User: What surface does this nanobody cover on its target, an RHS repeat domain-containing protein from an unclassified Snodgrassella?

Target: NLTSITNAIGNSSKYQYNAAGQLIGATLPDGRQEYYNVNAAGQLQSYTDPAGHTTRYRRDQRGLVHTRIDAAGRQLGFSYDAYGRLT

Starting nanobody: QVQLQESGGGLVQAGGSLRLSCAASRSNYRLNDVNWYRQPPGMQRELVATILDNDATAYADSVKGRFTISRDRARNTVYLQMNSLKPEDTGVYYCNAFLSRRGSRNIRNYWGQGTQVTVSS

Computed backbone of the complex, before any changes:
């Protein structure tokens, strides 16, 4: 599914959606691309910025982010208790 | 078009404090995951702190114990409280956030224009 939105100056962004209606990408007015990878629950699995840098998210069985990995491979860890609260 | 608005930067003496704010320019957009980055003079932009939509936080080692990221959901605003500032904290601070339009499941990433923080010795 593709949708175009044009601002008042005539610059437009084109948006891409999956079958569930979730945003998965955008083509900026200058032609650069953004990408959003979402799982079946609608949770972000990765984001790629217009420069091509991808951030990835690893989630536990509850869907909580336990690791975020940037384009350089640097990792941020998040820990939760049994109730989903940060520890 | 929605934009992120940073505020709270300025000139401060070493050992002082500043509080930065990041908010969406339109009330029908909600902040999700929010990141603060900084760009020191002549260096690449680096992550400082992050707060996820579930309020989970993480910090760069260089700022742990001195900086605190927090969210006020009623004001739809994320703050970076910067205490015990050092000259090496000098740089342009940028808010990077995922926003969703209220009533929508769609999420998109935005950058703010940046706010200058200068810490004098």
């Amino acid at each position: 599914n593709l949708t175009s939105i044009t601002n008042a100056i005539g610059n437009s962004s084109k948006y891409q959606y999956n079958a569930a209606g979730q945003l998965i990408g955008a083509t900026l007015p200058d032609g650069r691309q953004e990408y959003y990878n979402v799982n079946a629950a609608g949770q972000l699995q990765s984001y790629t910025d217009p420069a091509g840098h991808t951030t990835r998210y690893r989630r536990d069985q509850r869907g909580l982010v336990h690791t975020r990995i940037d384009a350089a491979g640097r990792q941020l860890g998040f820990s939760y208790d049994a109730y989903g609260r940060l520890t | 078009q929605v934009q992120l608005q940073e505020s709270g930067g300025g000139l401060v003496q070493a050992g002082g404090s500043l509080r930065l704010s990041c908010a969406a320019s339109r009330s029908n957009y909600r902040l999700n995951d929010v990141n603060w980055y900084r760009q020191p003079p002549g260096m690449q932009r680096e992550l400082v702190a992050t707060i996820l939509d579930n309020d989970a936080t993480a910090y760069a080692d260089s700022v742990k114990g001195r900086f605190t990221i927090s969210r006020d959901r009623a004001r739809n605003t994320v703050y970076l409280q910067m205490n015990s500032l050092k000259p090496e904290d000098t740089g342009v601070y940028y808010c990077n956030a995922f926003l969703s339009r209220r009533g929508s499941r769609n999420i998109r990433n935005y950058w703010g224009q940046g706010t200058q923080v200068t810490v004098s010795s």

Advisor: It covers strands and loops rich in tyrosine and leucine, running from target Tyr15, Tyr36 and Tyr47 across to Leu76, Phe78 and Tyr80, with charges at Glu34 and Arg68. All structures and binding effects here are computed, not measured. Numbering is sequential along each chain, with no antibody scheme, and residues are the nanobody's unless assigned to the target.

User: What do Thr57Phe, Phe98Ile and Asn109Gly do in the first round?

Advisor: The variant is predicted to bind far more weakly than the start, our reference. In CDR3, Phe98 sits against target Tyr36, Leu44 and Tyr47, and Asn109 also rests on target Tyr47, while Thr57 is peripheral. The variant has no reliable placement, possibly because it loses that CDR3 packing.

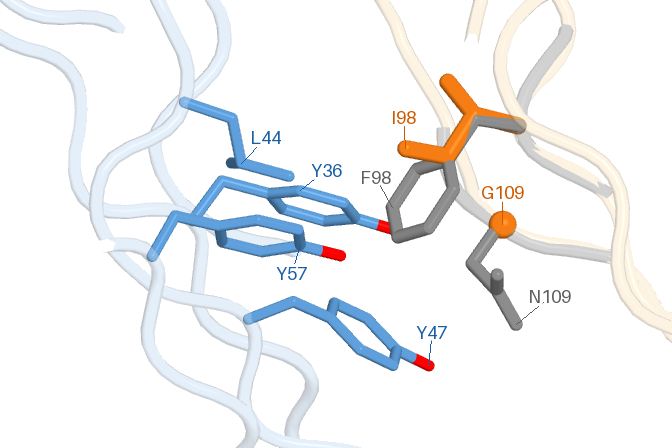
Phe98Ile and Asn109Gly near target Tyr36, Leu44 and Tyr47, with old side chains gray, new ones orange and target residues blue. Each close-up shows one of several predicted models, with close polar atoms joined by dashes; the text goes by what most predictions agree on, which may be fewer bonds.

User: What about Asp33Arg, Phe98Leu and Asn109Ala?

Advisor: Predicted binding is again much weaker, and the new contacts are uncertain. Leucine may fit among the target's tyrosines less well than a flat ring. In CDR1, Asp33 only grazes target Tyr57, but reversing its charge could also matter.

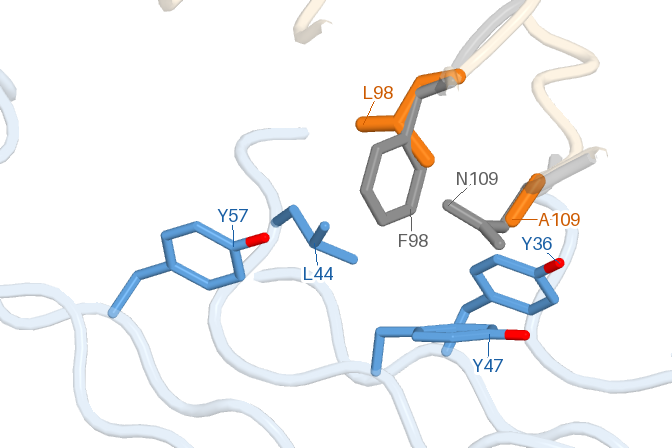
Phe98Leu and Asn109Ala beside target Tyr36, Leu44 and Tyr47.

User: And Asn35Gln, Thr50Arg and Arg108Phe?

Advisor: This design is predicted to bind far more weakly. Asn35 and Thr50 hydrogen-bond to target Arg68, and Arg108 forms a salt bridge with target Glu34. No clear pose emerges; phenylalanine cannot keep the bridge, and arginine at 50 may repel target Arg68.

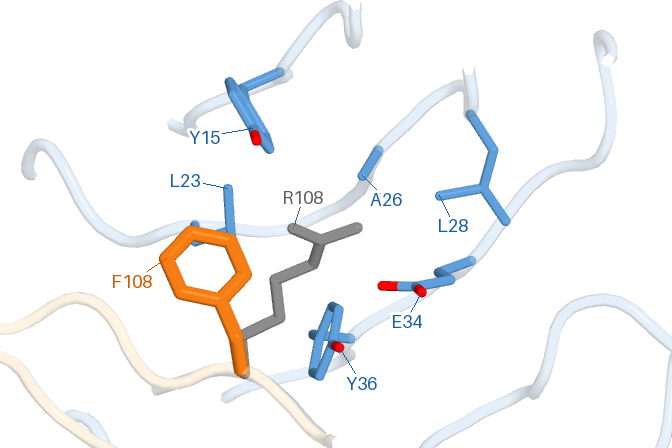
Arg108Phe near target Tyr15, Leu23, Glu34 and Tyr36.

User: How do Leu52Ile, Asn54Met and Ala58Ile fare in CDR2?

Advisor: They greatly weaken predicted binding. Leu52 and Ala58 flank target Phe78, and Asn54 hydrogen-bonds to target Tyr80. The new arrangement is unresolved, but isoleucines, branching near the backbone, may crowd this patch.

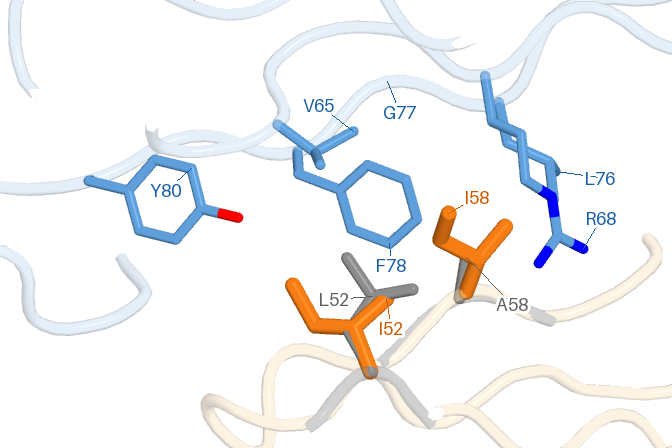
Leu52Ile and Ala58Ile around target Val65, Leu76 and Phe78.

User: And Leu52Asn, Ala56Met and Ala58Ile?

Advisor: Much weaker binding is predicted, with no dependable pose. Asparagine is a polar replacement for a leucine touching target Val65 and Phe78. Both alanines also lie against that ring, perhaps with little room to grow.

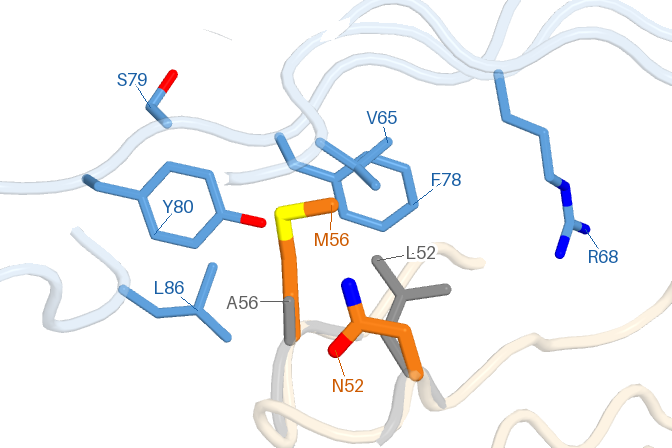
Leu52Asn and Ala56Met near target Val65, Phe78 and Tyr80.

User: What comes of Asp55Gly, Ser100Ile and Arg105Lys?

Advisor: The nanobody is predicted to bind more tightly and becomes the reference. Arg105 in CDR3 only brushes target Ala20 and Gln22, whereas lysine settles against that glutamine. Position 55 still skims target Leu86, and 100 has no lasting contact either way. The lysine's packing may help, though its share cannot be separated.

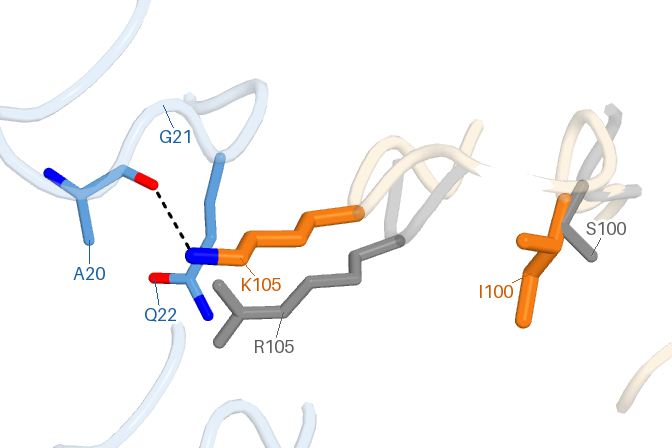
Arg105Lys and Ser100Ile with target Ala20, Gly21 and Gln22.

User: From there, what about Asn35Glu, Thr50Ala and Asn54Val?

Advisor: Binding is predicted to be far weaker, and the placement is unreliable. Alanine and valine lack the polar groups that hydrogen-bond to target Arg68 and Tyr80. Any attraction between Glu35 and target Arg68 apparently fails to compensate.

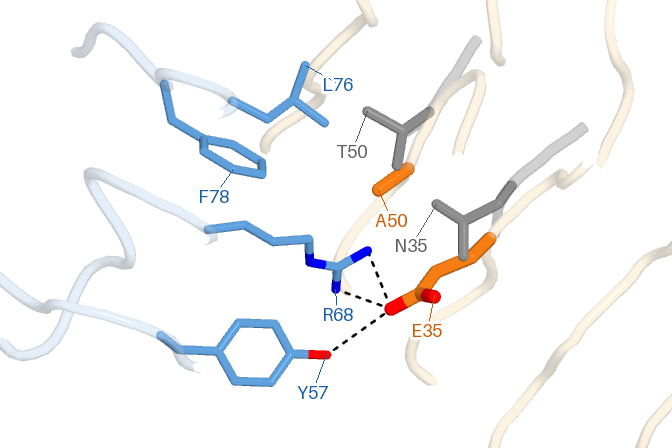
Thr50Ala and Asn35Glu near target Arg68 and Phe78.

User: And Gly55Phe, Ala56Met and Ala58Met?

Advisor: This variant is predicted to bind much more weakly. The alanines fit against target Leu76, Phe78 and Leu86. Large side chains might push CDR2 off that surface, though no trustworthy pose shows it.

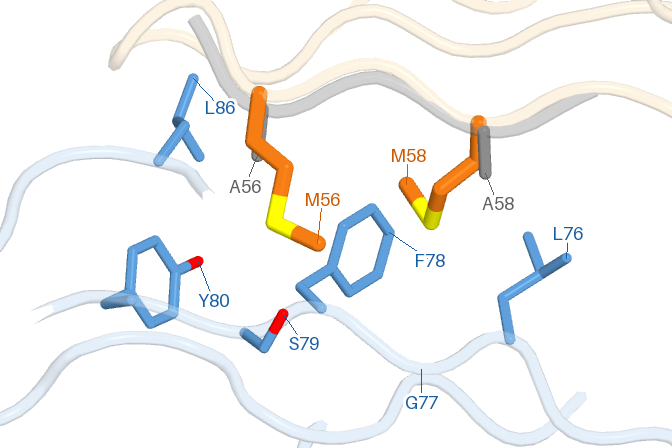
Ala56Met and Ala58Met beside target Leu76, Phe78 and Leu86.

User: What happens with Thr50Asn, Asn54Asp and Ile107Phe?

Advisor: Predicted affinity drops sharply, leaving the new contacts unknown. Asparagine lacks the threonine methyl that may suit target Phe78, aspartate puts a charge by target Tyr80, and phenylalanine adds bulk near target Leu23 and Tyr36. Any could contribute.

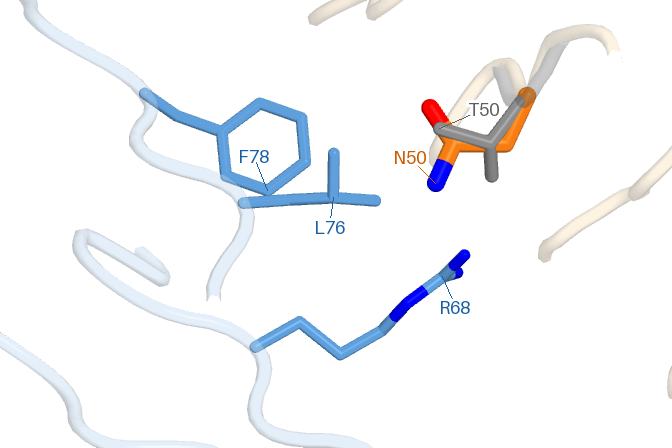
Thr50Asn near target Arg68, Leu76 and Phe78.

User: How about Leu52Tyr, Lys105Phe and Ile107Val?

Advisor: The design is predicted to bind far more weakly, without a settled orientation. Tyrosine may be too large for leucine's place against target Val65 and Phe78, and phenylalanine may suit polar target Gln22 less than lysine does.

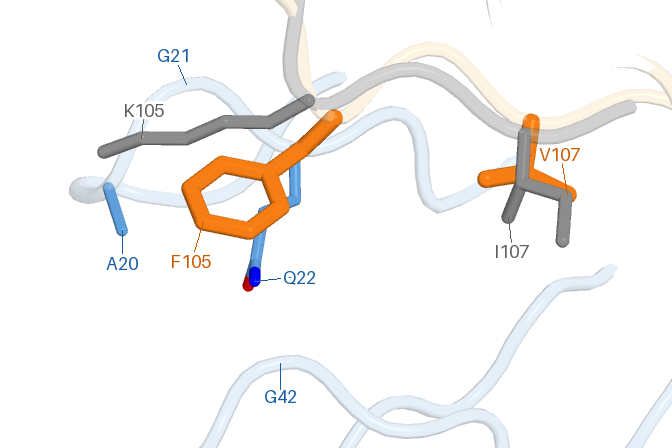
Lys105Phe and Ile107Val with target Ala20, Gly21 and Gln22.

User: And Asp33Gly, Asn54Gly and Phe98Ser?

Advisor: Far weaker binding is expected. These smaller residues remove the side chain bonding to target Tyr80 and the ring among target Tyr36, Leu44 and Tyr47, which may be why no convincing complex emerges.

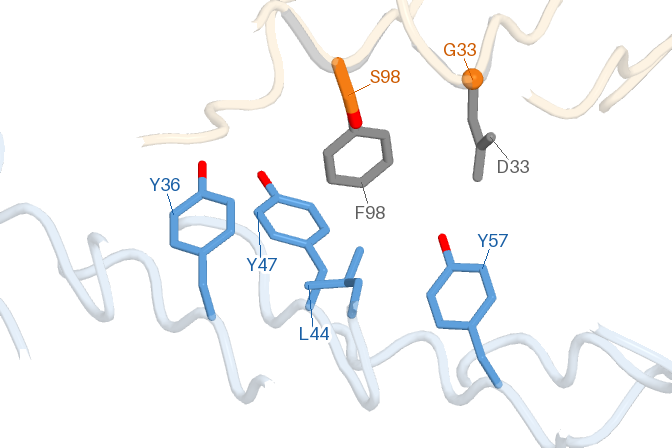
Phe98Ser and Asp33Gly near target Tyr36, Tyr47 and Tyr57.

User: What do Ala58Gly, Phe98His and Asn106Leu give?

Advisor: They give much weaker predicted binding and an uncertain pose. Leucine cannot reproduce Asn106's hydrogen bond to the backbone of target Leu23. Glycine removes a methyl from target Leu76 and Phe78, and histidine may be too polar for Phe98's site.

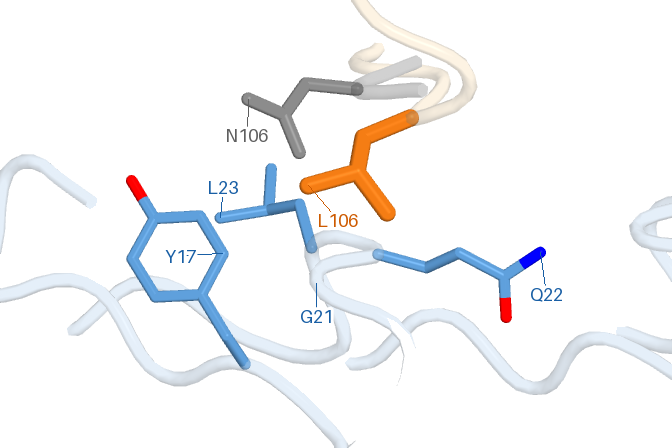
Asn106Leu beside target Tyr17, Gln22 and Leu23.

User: And Thr57Ala, Ile107Leu and Asn109His?

Advisor: This one is predicted to bind far more weakly. Thr57 and Ile107 hardly reach the target, whereas Asn109 leans on target Tyr47 and hydrogen-bonds through its own backbone to target Tyr36. Histidine could disturb that geometry, but its contacts are unresolved.

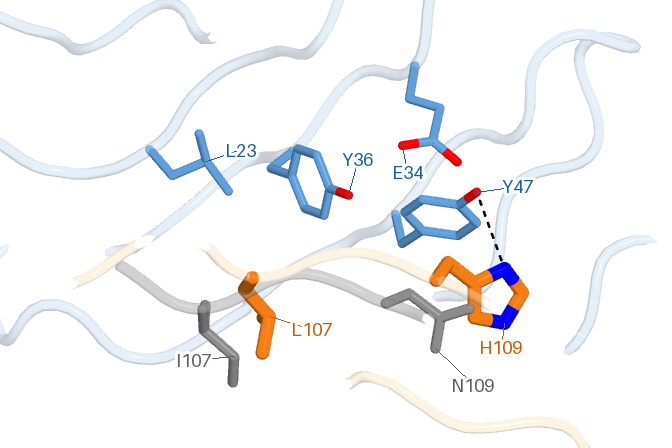
Asn109His and Ile107Leu near target Leu23, Tyr36 and Tyr47.

User: What about Gly55Leu, Ala56Met and Arg108Leu?

Advisor: Modelled binding weakens greatly, with no credible placement. Arg108 lies along target Leu23 and Tyr36 while pairing with target Glu34, and leucine offers no charge for that pairing. Extra CDR2 bulk may also hurt.

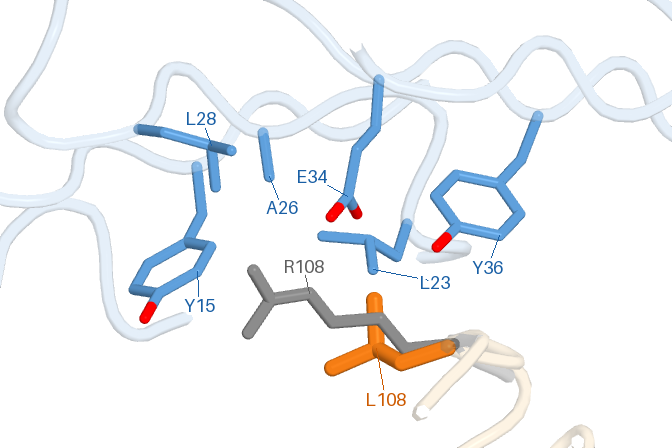
Arg108Leu beside target Leu23, Glu34 and Tyr36.

User: And Val34Ala, Asp53Asn and Asn54Gly?

Advisor: The variant is predicted to bind much more weakly. Only Asn54 has a steady contact to lose, its hydrogen bond to target Tyr80. The others might alter loop shape, but with the pose in doubt, contacts explain little more.

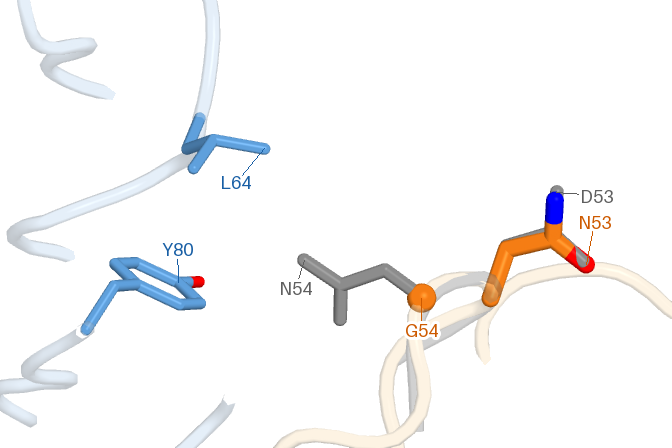
Asn54Gly and Asp53Asn near target Leu64 and Tyr80.

User: How do Asp33Glu, Lys105Arg and Ile107Met fare?

Advisor: This design is predicted to bind more tightly and becomes the reference. Where Asp33 grazes target Tyr57, the longer glutamate rests against it, hydrogen-bonds to it and forms a salt bridge with target Arg68. Arg105 keeps the packing on target Gln22 and adds a hydrogen bond to target Ala20's backbone, while Met107 stays marginal. Glutamate's reach is a plausible cause, though no round isolates it.

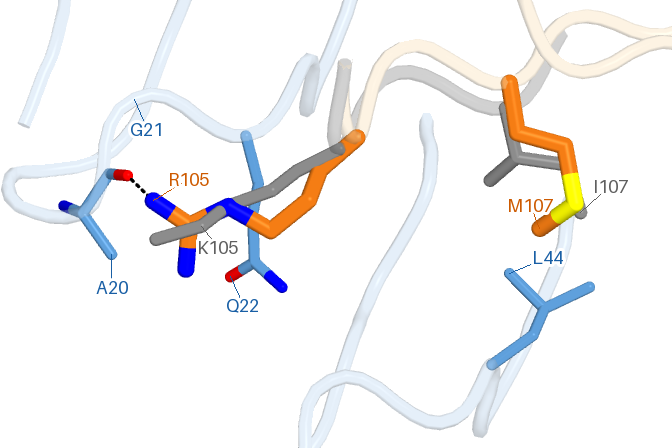
Lys105Arg and Ile107Met with target Ala20, Gln22 and Leu44.

User: What follows from Thr50Leu, Gly55Asp and Ala56Ser?

Advisor: Predicted binding is about unchanged, so the reference stays. Leu50 keeps contact with target Arg68 and trades target Phe78 for Leu76. Ser56 keeps target Phe78 and trades target Tyr80 for Leu86. Position 55 loses its faint contact, and Arg108 regains a hydrogen bond to target Tyr15. These shifts seem to balance.

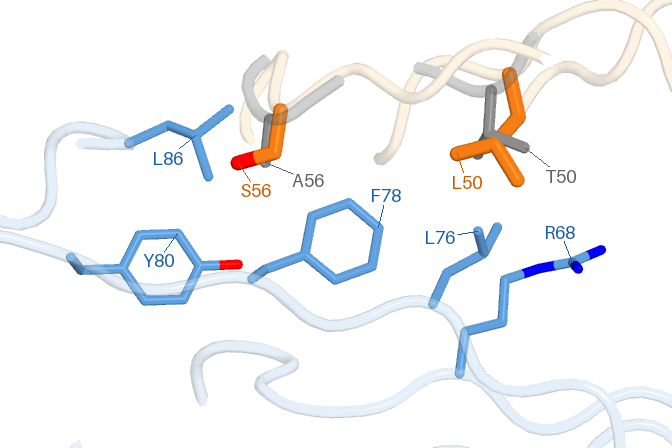
Thr50Leu and Ala56Ser near target Arg68, Leu76 and Phe78.

User: And Phe98Tyr, Arg105Tyr and Asn106Tyr?

Advisor: Much weaker binding is predicted, with no firm pose. The arginine that bonds to target Ala20 is gone, and adjacent rings may crowd that target loop. Even an added hydroxyl at 98 could fit poorly near target Leu44.

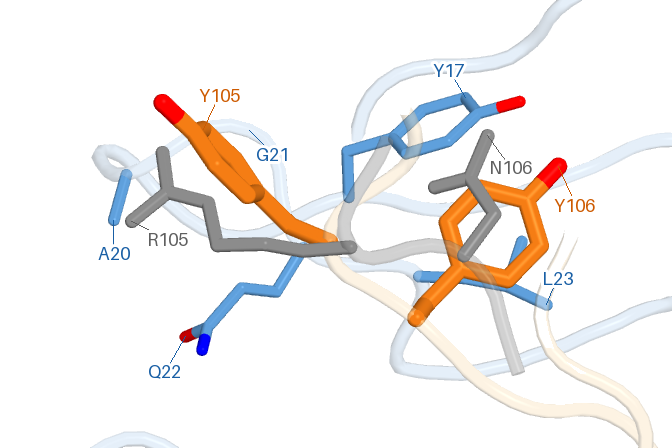
Arg105Tyr and Asn106Tyr beside target Ala20, Gln22 and Leu23.

User: What about Glu33Asp, Gly55Ala and Arg108Asn?

Advisor: The nanobody is predicted to bind far more weakly and cannot be placed reliably. Both residues forming salt bridges, to target Arg68 and Glu34, are replaced. Earlier references dock with Asp33, so losing Arg108 is the likelier cause, though unproven.

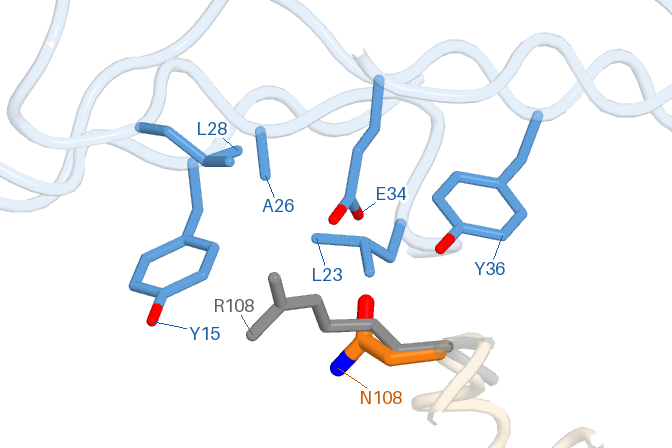
Arg108Asn near target Tyr15, Leu23, Glu34 and Tyr36.

User: Which design is best overall?

Advisor: The reference from round sixteen is predicted to bind far more tightly than the start, with a confidently modelled interface. It carries Asp33Glu, Asp55Gly, Ser100Ile and Ile107Met, with Arg105 restored.

Final nanobody: QVQLQESGGGLVQAGGSLRLSCAASRSNYRLNEVNWYRQPPGMQRELVATILDNGATAYADSVKGRFTISRDRARNTVYLQMNSLKPEDTGVYYCNAFLIRRGSRNMRNYWGQGTQVTVSS

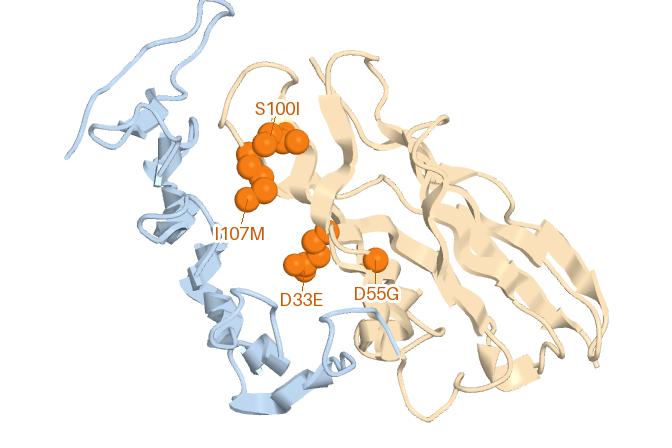
The final complex, target pale blue and nanobody pale orange, with side chains that differ from the start as orange spheres.

User: What does this target want from a binder?

Advisor: The predictions favor close hydrophobic packing alongside long charged side chains, though grouped substitutions make each preference an inference. Phe98 suits target Tyr36, Leu44 and Tyr47, while framework Leu47, Leu52 and small residues at 56 and 58 cover the patch around target Leu76 and Phe78. Glu33 and Arg108 complement target Arg68 and Glu34. Asn35, Asn54, Arg105 and the backbone of Asn109 supply hydrogen bonds.

Leucine at 50 and serine at 56 appear tolerated together. The predictions argue against adding bulk at 56 and 58, replacing Phe98 or Leu52, changing the hydrogen-bonding asparagines, or removing the charge at 108.